The target is a helix-turn-helix protein from Bacteroidota: MTTGAILKAFRERNNLSQEDVASFLSVKREVLSYYENDSREAPLDVLEKLADLYGADLTDFFETEYNQVKANIAFAFRANGIEKSDLSEIAQFRKVVKNYFKILELERNNG

The starting binder is a nanobody, numbered sequentially like the target: DVQLQASGGGSVQAGGSLRLSCVASQNLSDSSLVGWYRQVPGSQRERVALIVRDSISYAGSVEGRFTISRDNAKNSIYLQMNNLKPEDSAVYYCRARYDGMYWGQGTQVTVSS

The predicted pose of the binder on its target:
Amino acid sequence: MTTGAILKAFRERNNLSQEDVASFLSVKREVLSYYENDSREAPLDVLEKLADLYGADLTDFFETEYNQVKANIAFAFRANGIEKSDLSEIAQFRKVVKNYFKILELERNNG
Amino acid sequence: DVQLQASGGGSVQAGGSLRLSCVASQNLSDSSLVGWYRQVPGSQRERVALIVRDSISYAGSVEGRFTISRDNAKNSIYLQMNNLKPEDSAVYYCRARYDGMYWGQGTQVTVSS
Repeated sequence: MTTGAILKAFRERNNLSQEDVASFLSVKREVLSYYENDSREAPLDVLEKLADLYGADLTDFFETEYNQVKANIAFAFRANGIEKSDLSEIAQFRKVVKNYFKILELERNNG
Repeated sequence: DVQLQASGGGSVQAGGSLRLSCVASQNLSDSSLVGWYRQVPGSQRERVALIVRDSISYAGSVEGRFTISRDNAKNSIYLQMNNLKPEDSAVYYCRARYDGMYWGQGTQVTVSS
């Protein structure tokens, strides 16, 4: 899969419109559409924000094998029932959870 | 236009080691992502190892055995592969991100049991 196709799959899994995600990123919907169809490369800082929003690891967006992409999307936490006005709070929460697990891994490897 | 030239593949017995190299035609310090992927005939390419900024990520099947590194002074990306298994046999492709994503031509790794 391409990066754009992966971004679209994560957005659709989270039941978000392009308008919702574009508003979160402070870009026009057309710009997000360009990222999702690979007609424009998303900047890395945009991908980091999307990883936080979707509960994904940044490296998930560069996976190419369909079954691994599906597994990564299924593993990412989906926020059903959360109002769209809360997207920034959801992204911050998911970032904290991801960083906590990374800290636990580092302590185990060092411990 | 960026070119990536992968090398270092070959045949090795299970338990052996290989080091793959990938030379970029443009300054590697301008790249935000470097990585190695592999493909077995009839399957899609799969991620093996990535460096994205300062973060390194490995596929679970190779973690602890493979080490990705880069040397910006030599414009080179490396994959040290230790304790090789027959299931590691594949064509290995390097990948780098500049103004877009670029692939190397691949280098064959064959691990005999």

All structures and binding effects here are model predictions, not experimental findings.

Do the binder mutations L50->Q, S57->G and R97->A reduce affinity? In CDR2, L50 and S57 rest on target T59. In CDR3, R97 forms a salt bridge with target E41, hydrogen-bonds to the A42 backbone and lies against F62. Yes, predicted affinity falls sharply, and the starting sequence remains the working design. The variant cannot be placed reliably, perhaps because both loops give up contacts at once.

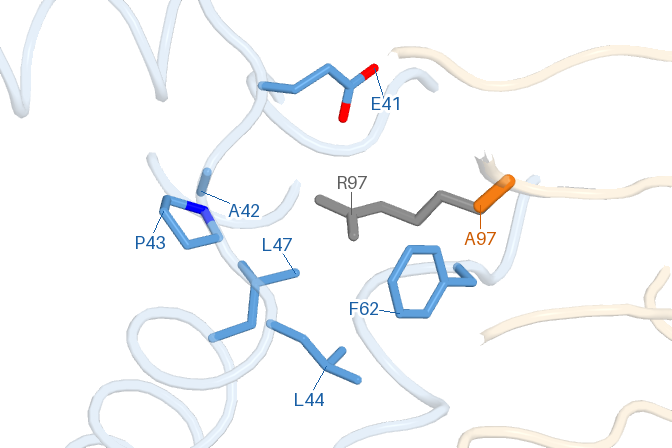
R97->A on the earlier pose near target E41, A42 and F62, with the old side chain gray, the new one orange and target residues blue. The close-ups each come from a single predicted structure, whose polar contacts are dashed; the text counts only contacts that most of the models share.

How do R53->K, R95->G and M101->S change binding? R53 (CDR2) touches target L44 and pairs with E48, while in CDR3, R95 hydrogen-bonds to the target's F62 backbone and M101 leans on F62. They severely erode predicted binding and are dropped. No dependable pose emerges. Lysine keeps the charge, but glycine and serine may leave F62 uncovered.

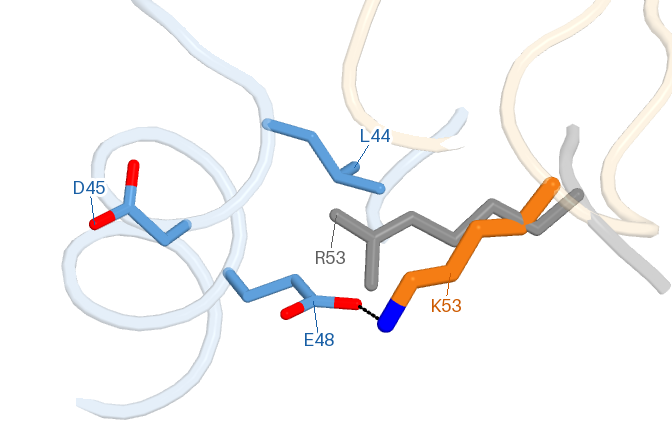
R53->K near target L44 and E48.

Do S32->G and L33->N in CDR1 improve, impair or maintain binding? S32 grazes target L44, and L33 sits against F62. They likely impair it, so neither stays. The pose is uncertain, though polar asparagine is plausibly a poor substitute for leucine beside an aromatic ring.

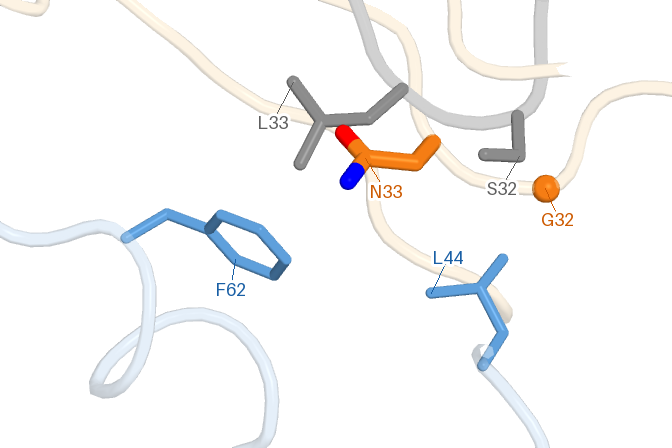
L33->N and S32->G near target L44 and F62.

Is the V52->Y, D99->G variant a weaker or stronger partner? V52 (CDR2) nestles among target L44, L58 and T59, and D99 (CDR3) brushes E41. Much weaker, the model suggests, and it is set aside. There is no trustworthy pose, but tyrosine may be too bulky for valine's space.

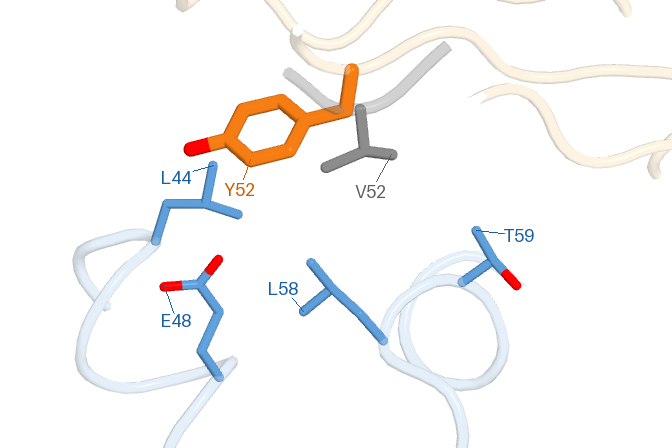
V52->Y on the earlier pose near target L44, L58 and T59.

Do L50->R, D99->N and M101->W strengthen the binder's hold? The original residues meet target T59, E41 (faintly) and F62, respectively. No, predicted binding gets far weaker, and the working design stands. The model finds no convincing placement. Arginine and tryptophan could be crowding the interface.

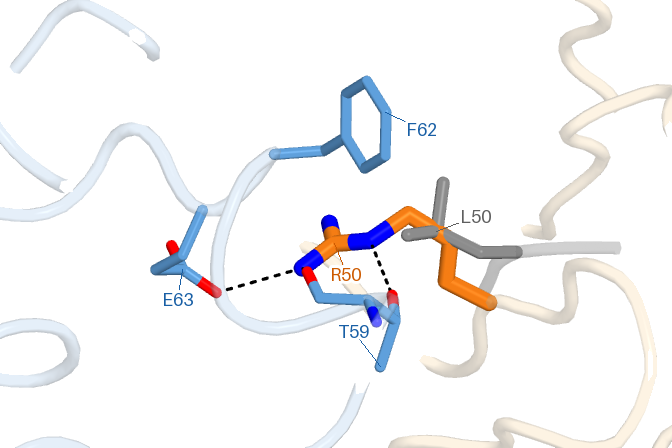
L50->R near target T59, F62 and E63.

Do R97->Y, G100->S and M101->F, all in CDR3, reduce affinity? R97 engages target E41, A42 and F62, G100 skims E41, and M101 touches F62. No, predicted affinity rises greatly, and this becomes the working design.

Y97 lies against target P43 and L44 and hydrogen-bonds to the L44 backbone, F101 covers E41 and F62, and S100 makes no lasting contact. Binder L33 now also reaches L44. In the framework, R47 gains contacts with target F62 and T64, while Y37 and R45 lose their hold there. Aromatic rings probably suit this largely nonpolar patch well enough to outweigh R97's lost salt bridge, though the mutations share the credit.

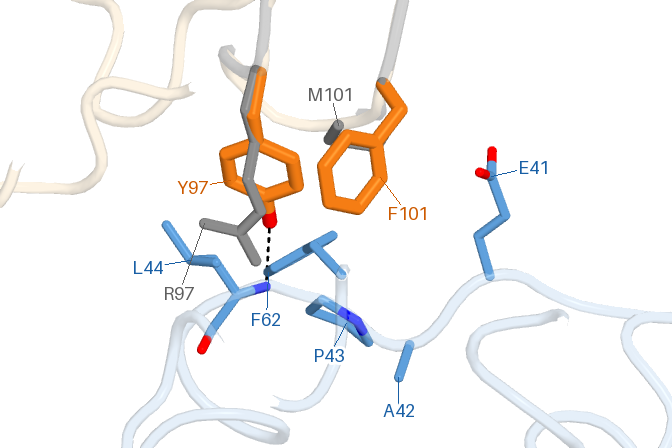
R97->Y and M101->F near target E41, P43, L44 and F62, with the old binder laid onto the new pose.

What do L33->H, S57->G and R95->S do to binding? L33 spans target L44 and F62, S57 meets T59, and R95 now pairs with E41. They greatly erode predicted binding and are discarded. With no reliable pose, one can only suspect that losing nonpolar packing and a charge pair together is costly.

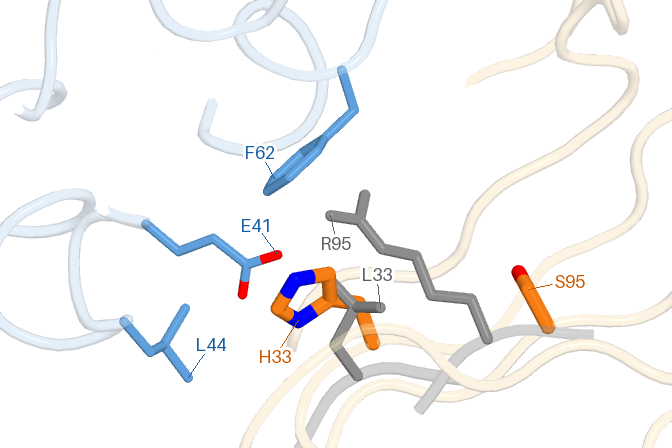
L33->H and R95->S near target E41, L44 and F62.

Would S57->R and F101->R improve, impair or maintain binding? S57 touches target T59, and F101 covers E41 and F62. They likely impair it badly, so the working design is unchanged. Binder R57 forms salt bridges with target D57 and D60 and a hydrogen bond with T59, but R101 finds no steady partner. The pose shifts, and binder L33 and Y97 lose contacts with target L44. Exposed salt bridges apparently cannot repay the lost packing.

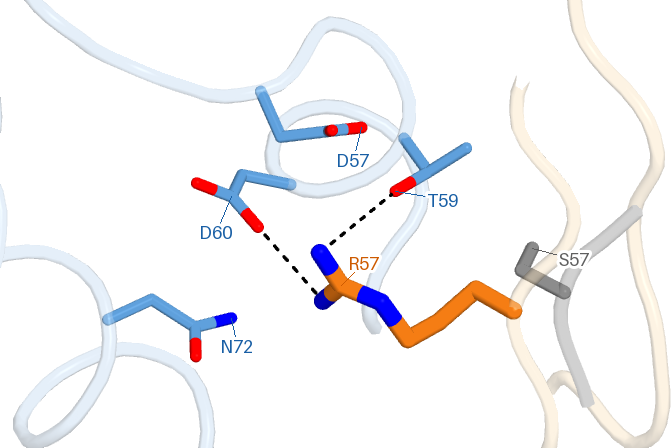
S57->R near target D57, T59 and D60.

Do L33->M, V52->E and R53->K make a weaker or stronger partner? L33 contacts target L44 and F62, V52 contacts L58 and T59, and R53 pairs with E48. Far weaker, by prediction, and none is kept. The placement is unresolved, but glutamate would bring a negative charge to a nonpolar spot on an acidic face.

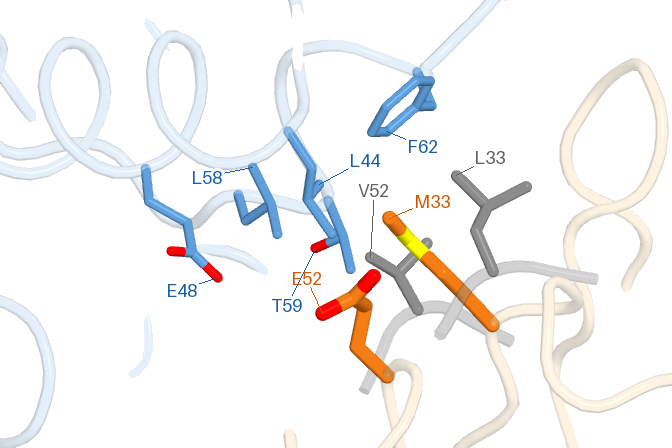
L33->M and V52->E near target L44, L58, T59 and F62.

Do L33->P, R53->L and F101->L strengthen the hold? L33 and F101 both press on target F62, and R53 bridges to E48. No, modelled binding weakens drastically, and the variant is dropped. No credible pose results. Proline may distort CDR1, while the leucines remove a charge and a ring.

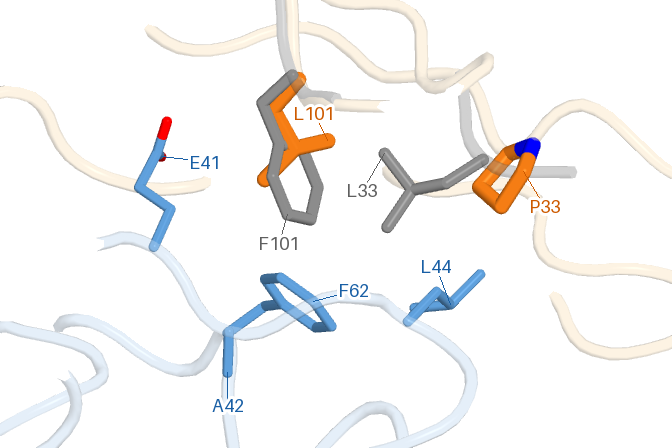
F101->L and L33->P on the earlier pose near target E41, L44 and F62.

Do S32->F, L33->F and R53->M reduce affinity? S32 just reaches target L44, L33 lies on L44 and F62, and R53 pairs with E48. Yes, predicted affinity drops steeply, so these go too. The pose is unclear. Adjacent phenylalanines may overfill the space, and methionine cannot form a salt bridge.

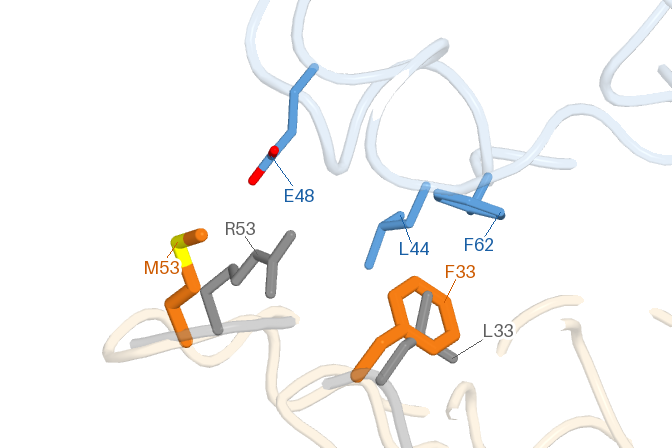
L33->F and R53->M near target L44, E48 and F62.

How do R53->Y and F101->L affect binding? R53 is the partner of target E48, and F101 rests on E41 and F62. They heavily erode predicted binding and are not retained. Again the binder cannot be placed with confidence, and either the missing charge or the missing ring at 101 could be responsible.

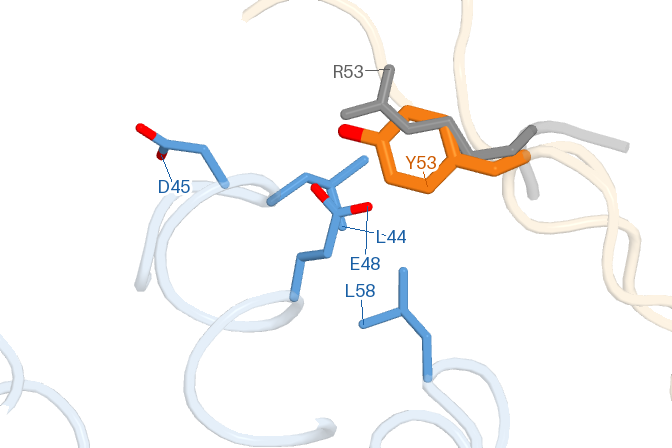
R53->Y near target L44, D45 and E48.

Will V52->T and F101->Y improve, impair or maintain binding? V52 touches target L58 and T59, and F101 touches E41 and F62. They likely impair it, and the working design stays. T52 keeps L58 but loses T59, while Y101 keeps its packing and adds a hydrogen bond to the target's A42 backbone. Burying new hydroxyl groups may cost more than that bond returns.

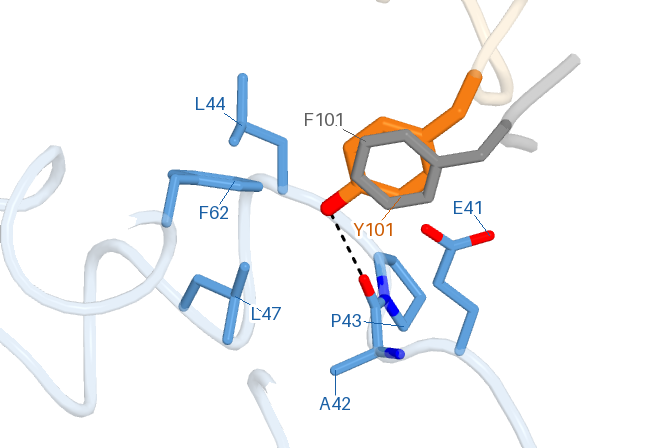
F101->Y near target E41, A42 and F62.

Is the L33->I, R95->Q variant a weaker or stronger partner? L33 meets target L44 and F62, and R95 pairs with E41. Much weaker, the model indicates, so it is left behind. I33 keeps leucine's contacts, but Q95 has no steady partner. Binder Y37 and R45 regain their early contacts, while Y97 loses target P43 and its hydrogen bond to L44. This loosening of CDR3 may contribute, though neither mutation is isolated.

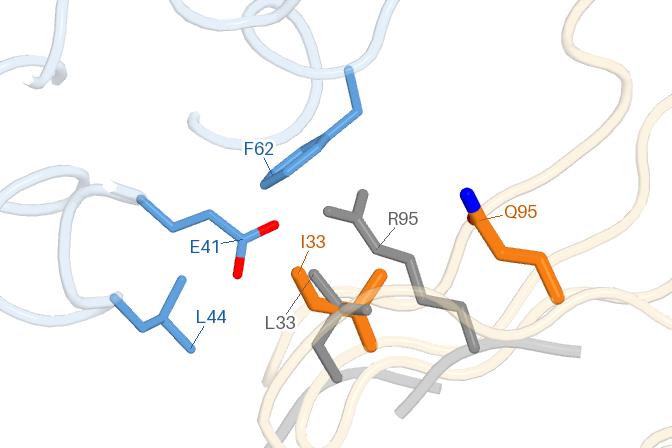
L33->I and R95->Q near target E41, L44 and F62.

Do S32->D and S57->T strengthen the hold? S32 grazes target L44, and S57 rests on T59. Yes, predicted binding strengthens, and both join the working design. D32 now sits firmly against L44, and T57 stays on T59. Slightly larger side chains may fill these edges better.

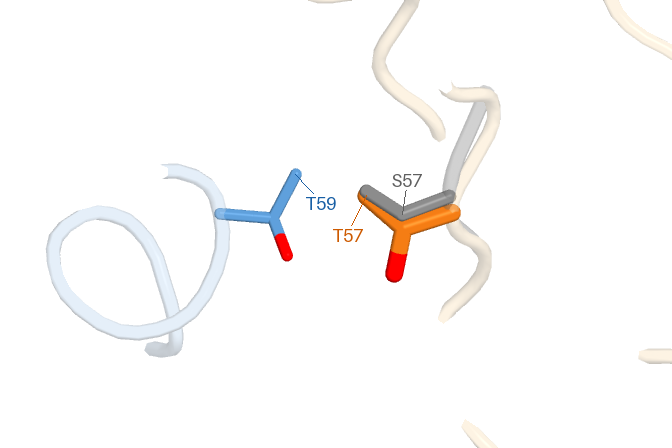
S57->T near target T59.

Do R53->K, T57->S and R95->M reduce affinity? R53 and R95 form salt bridges with target E48 and E41, respectively, and T57 touches T59. Yes, predicted affinity decreases greatly, and the working design is unchanged. K53 and S57 preserve their contacts, whereas M95 makes no stable one. Losing the E41 pairing along with threonine's methyl group may be too much.

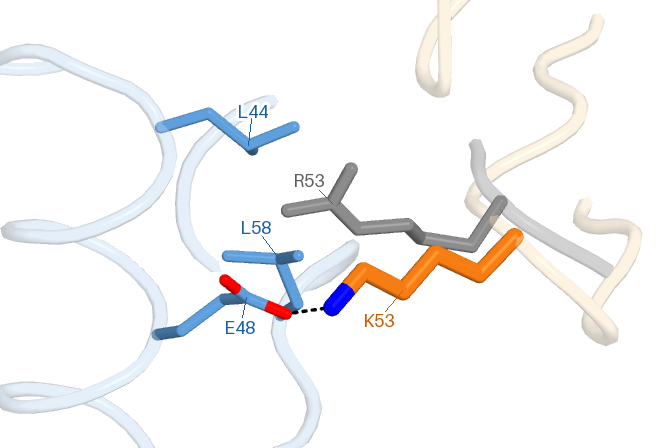
R53->K near target L44, E48 and L58.

How do R53->K, D54->T and R95->M change binding? R53 and R95 pair with target E48 and E41, and D54 (CDR2) has no regular contact. They boost predicted binding and are carried forward. K53 keeps its salt bridge, M95 brushes target F62, and T54 stays clear. The pose shifts: binder Y37 regains target F62 and T64 and R47 bonds to the T59 backbone, while V52 and Y97 give up some contacts.

The previous round shares R53->K and R95->M, so the difference lies in keeping T57, adding T54, or both. Removing an aspartate may ease repulsion from this acidic target, but the contacts do not settle it.

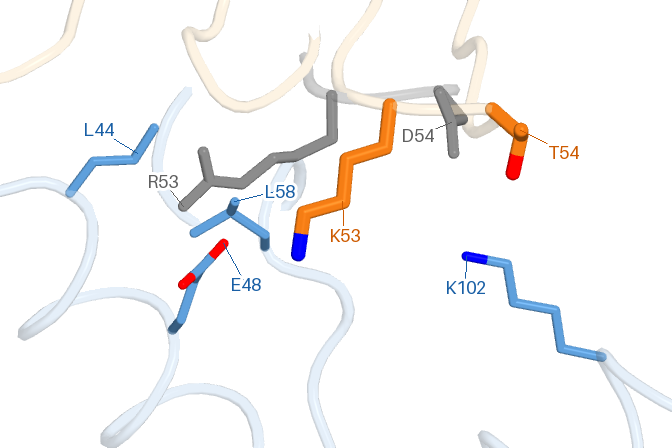
R53->K and D54->T near target L44, E48 and L58.

This last variant is the best overall. It carries S32->D, R53->K, D54->T, S57->T, R95->M, R97->Y, G100->S and M101->F, has a confidently modelled interface and is predicted to bind far better than the start.

Its sequence is: DVQLQASGGGSVQAGGSLRLSCVASQNLSDSDLVGWYRQVPGSQRERVALIVKTSITYAGSVEGRFTISRDNAKNSIYLQMNNLKPEDSAVYYCMAYYDSFYWGQGTQVTVSS

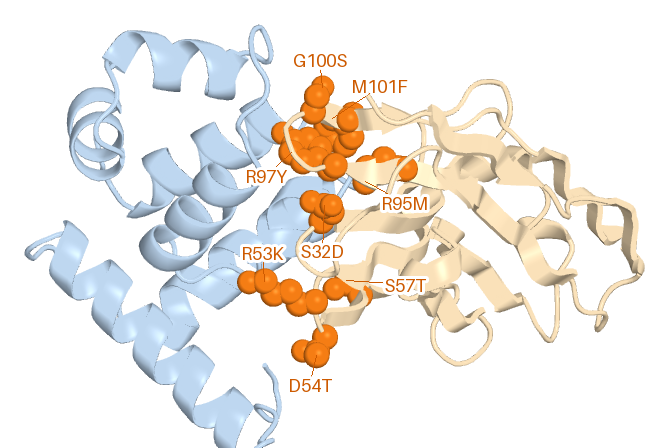
The final complex, with the target pale blue, the binder pale orange and the changed side chains as orange spheres.

For this target, the predictions favor covering the nonpolar patch around L44, L47 and F62 with binder tyrosine at 97, phenylalanine at 101 and leucine at 33. Beside target L58 and T59, they favor modest side chains: binder L50, V52 and T57. Positive residues suit the acidic rim, with lysine or arginine at binder 53 facing target E48, and framework R47 facing E63. Binder Y37, Y98 and S100 add hydrogen bonds to target F62, L44 and E41, respectively, while arginine at 95 is dispensable in the final setting.

The predictions discourage an uncharged residue at binder 53, bulk or polarity at 52, replacing L33, and trading F101's packing for charge. Because mutations always come in groups here, these preferences are inferences about each position.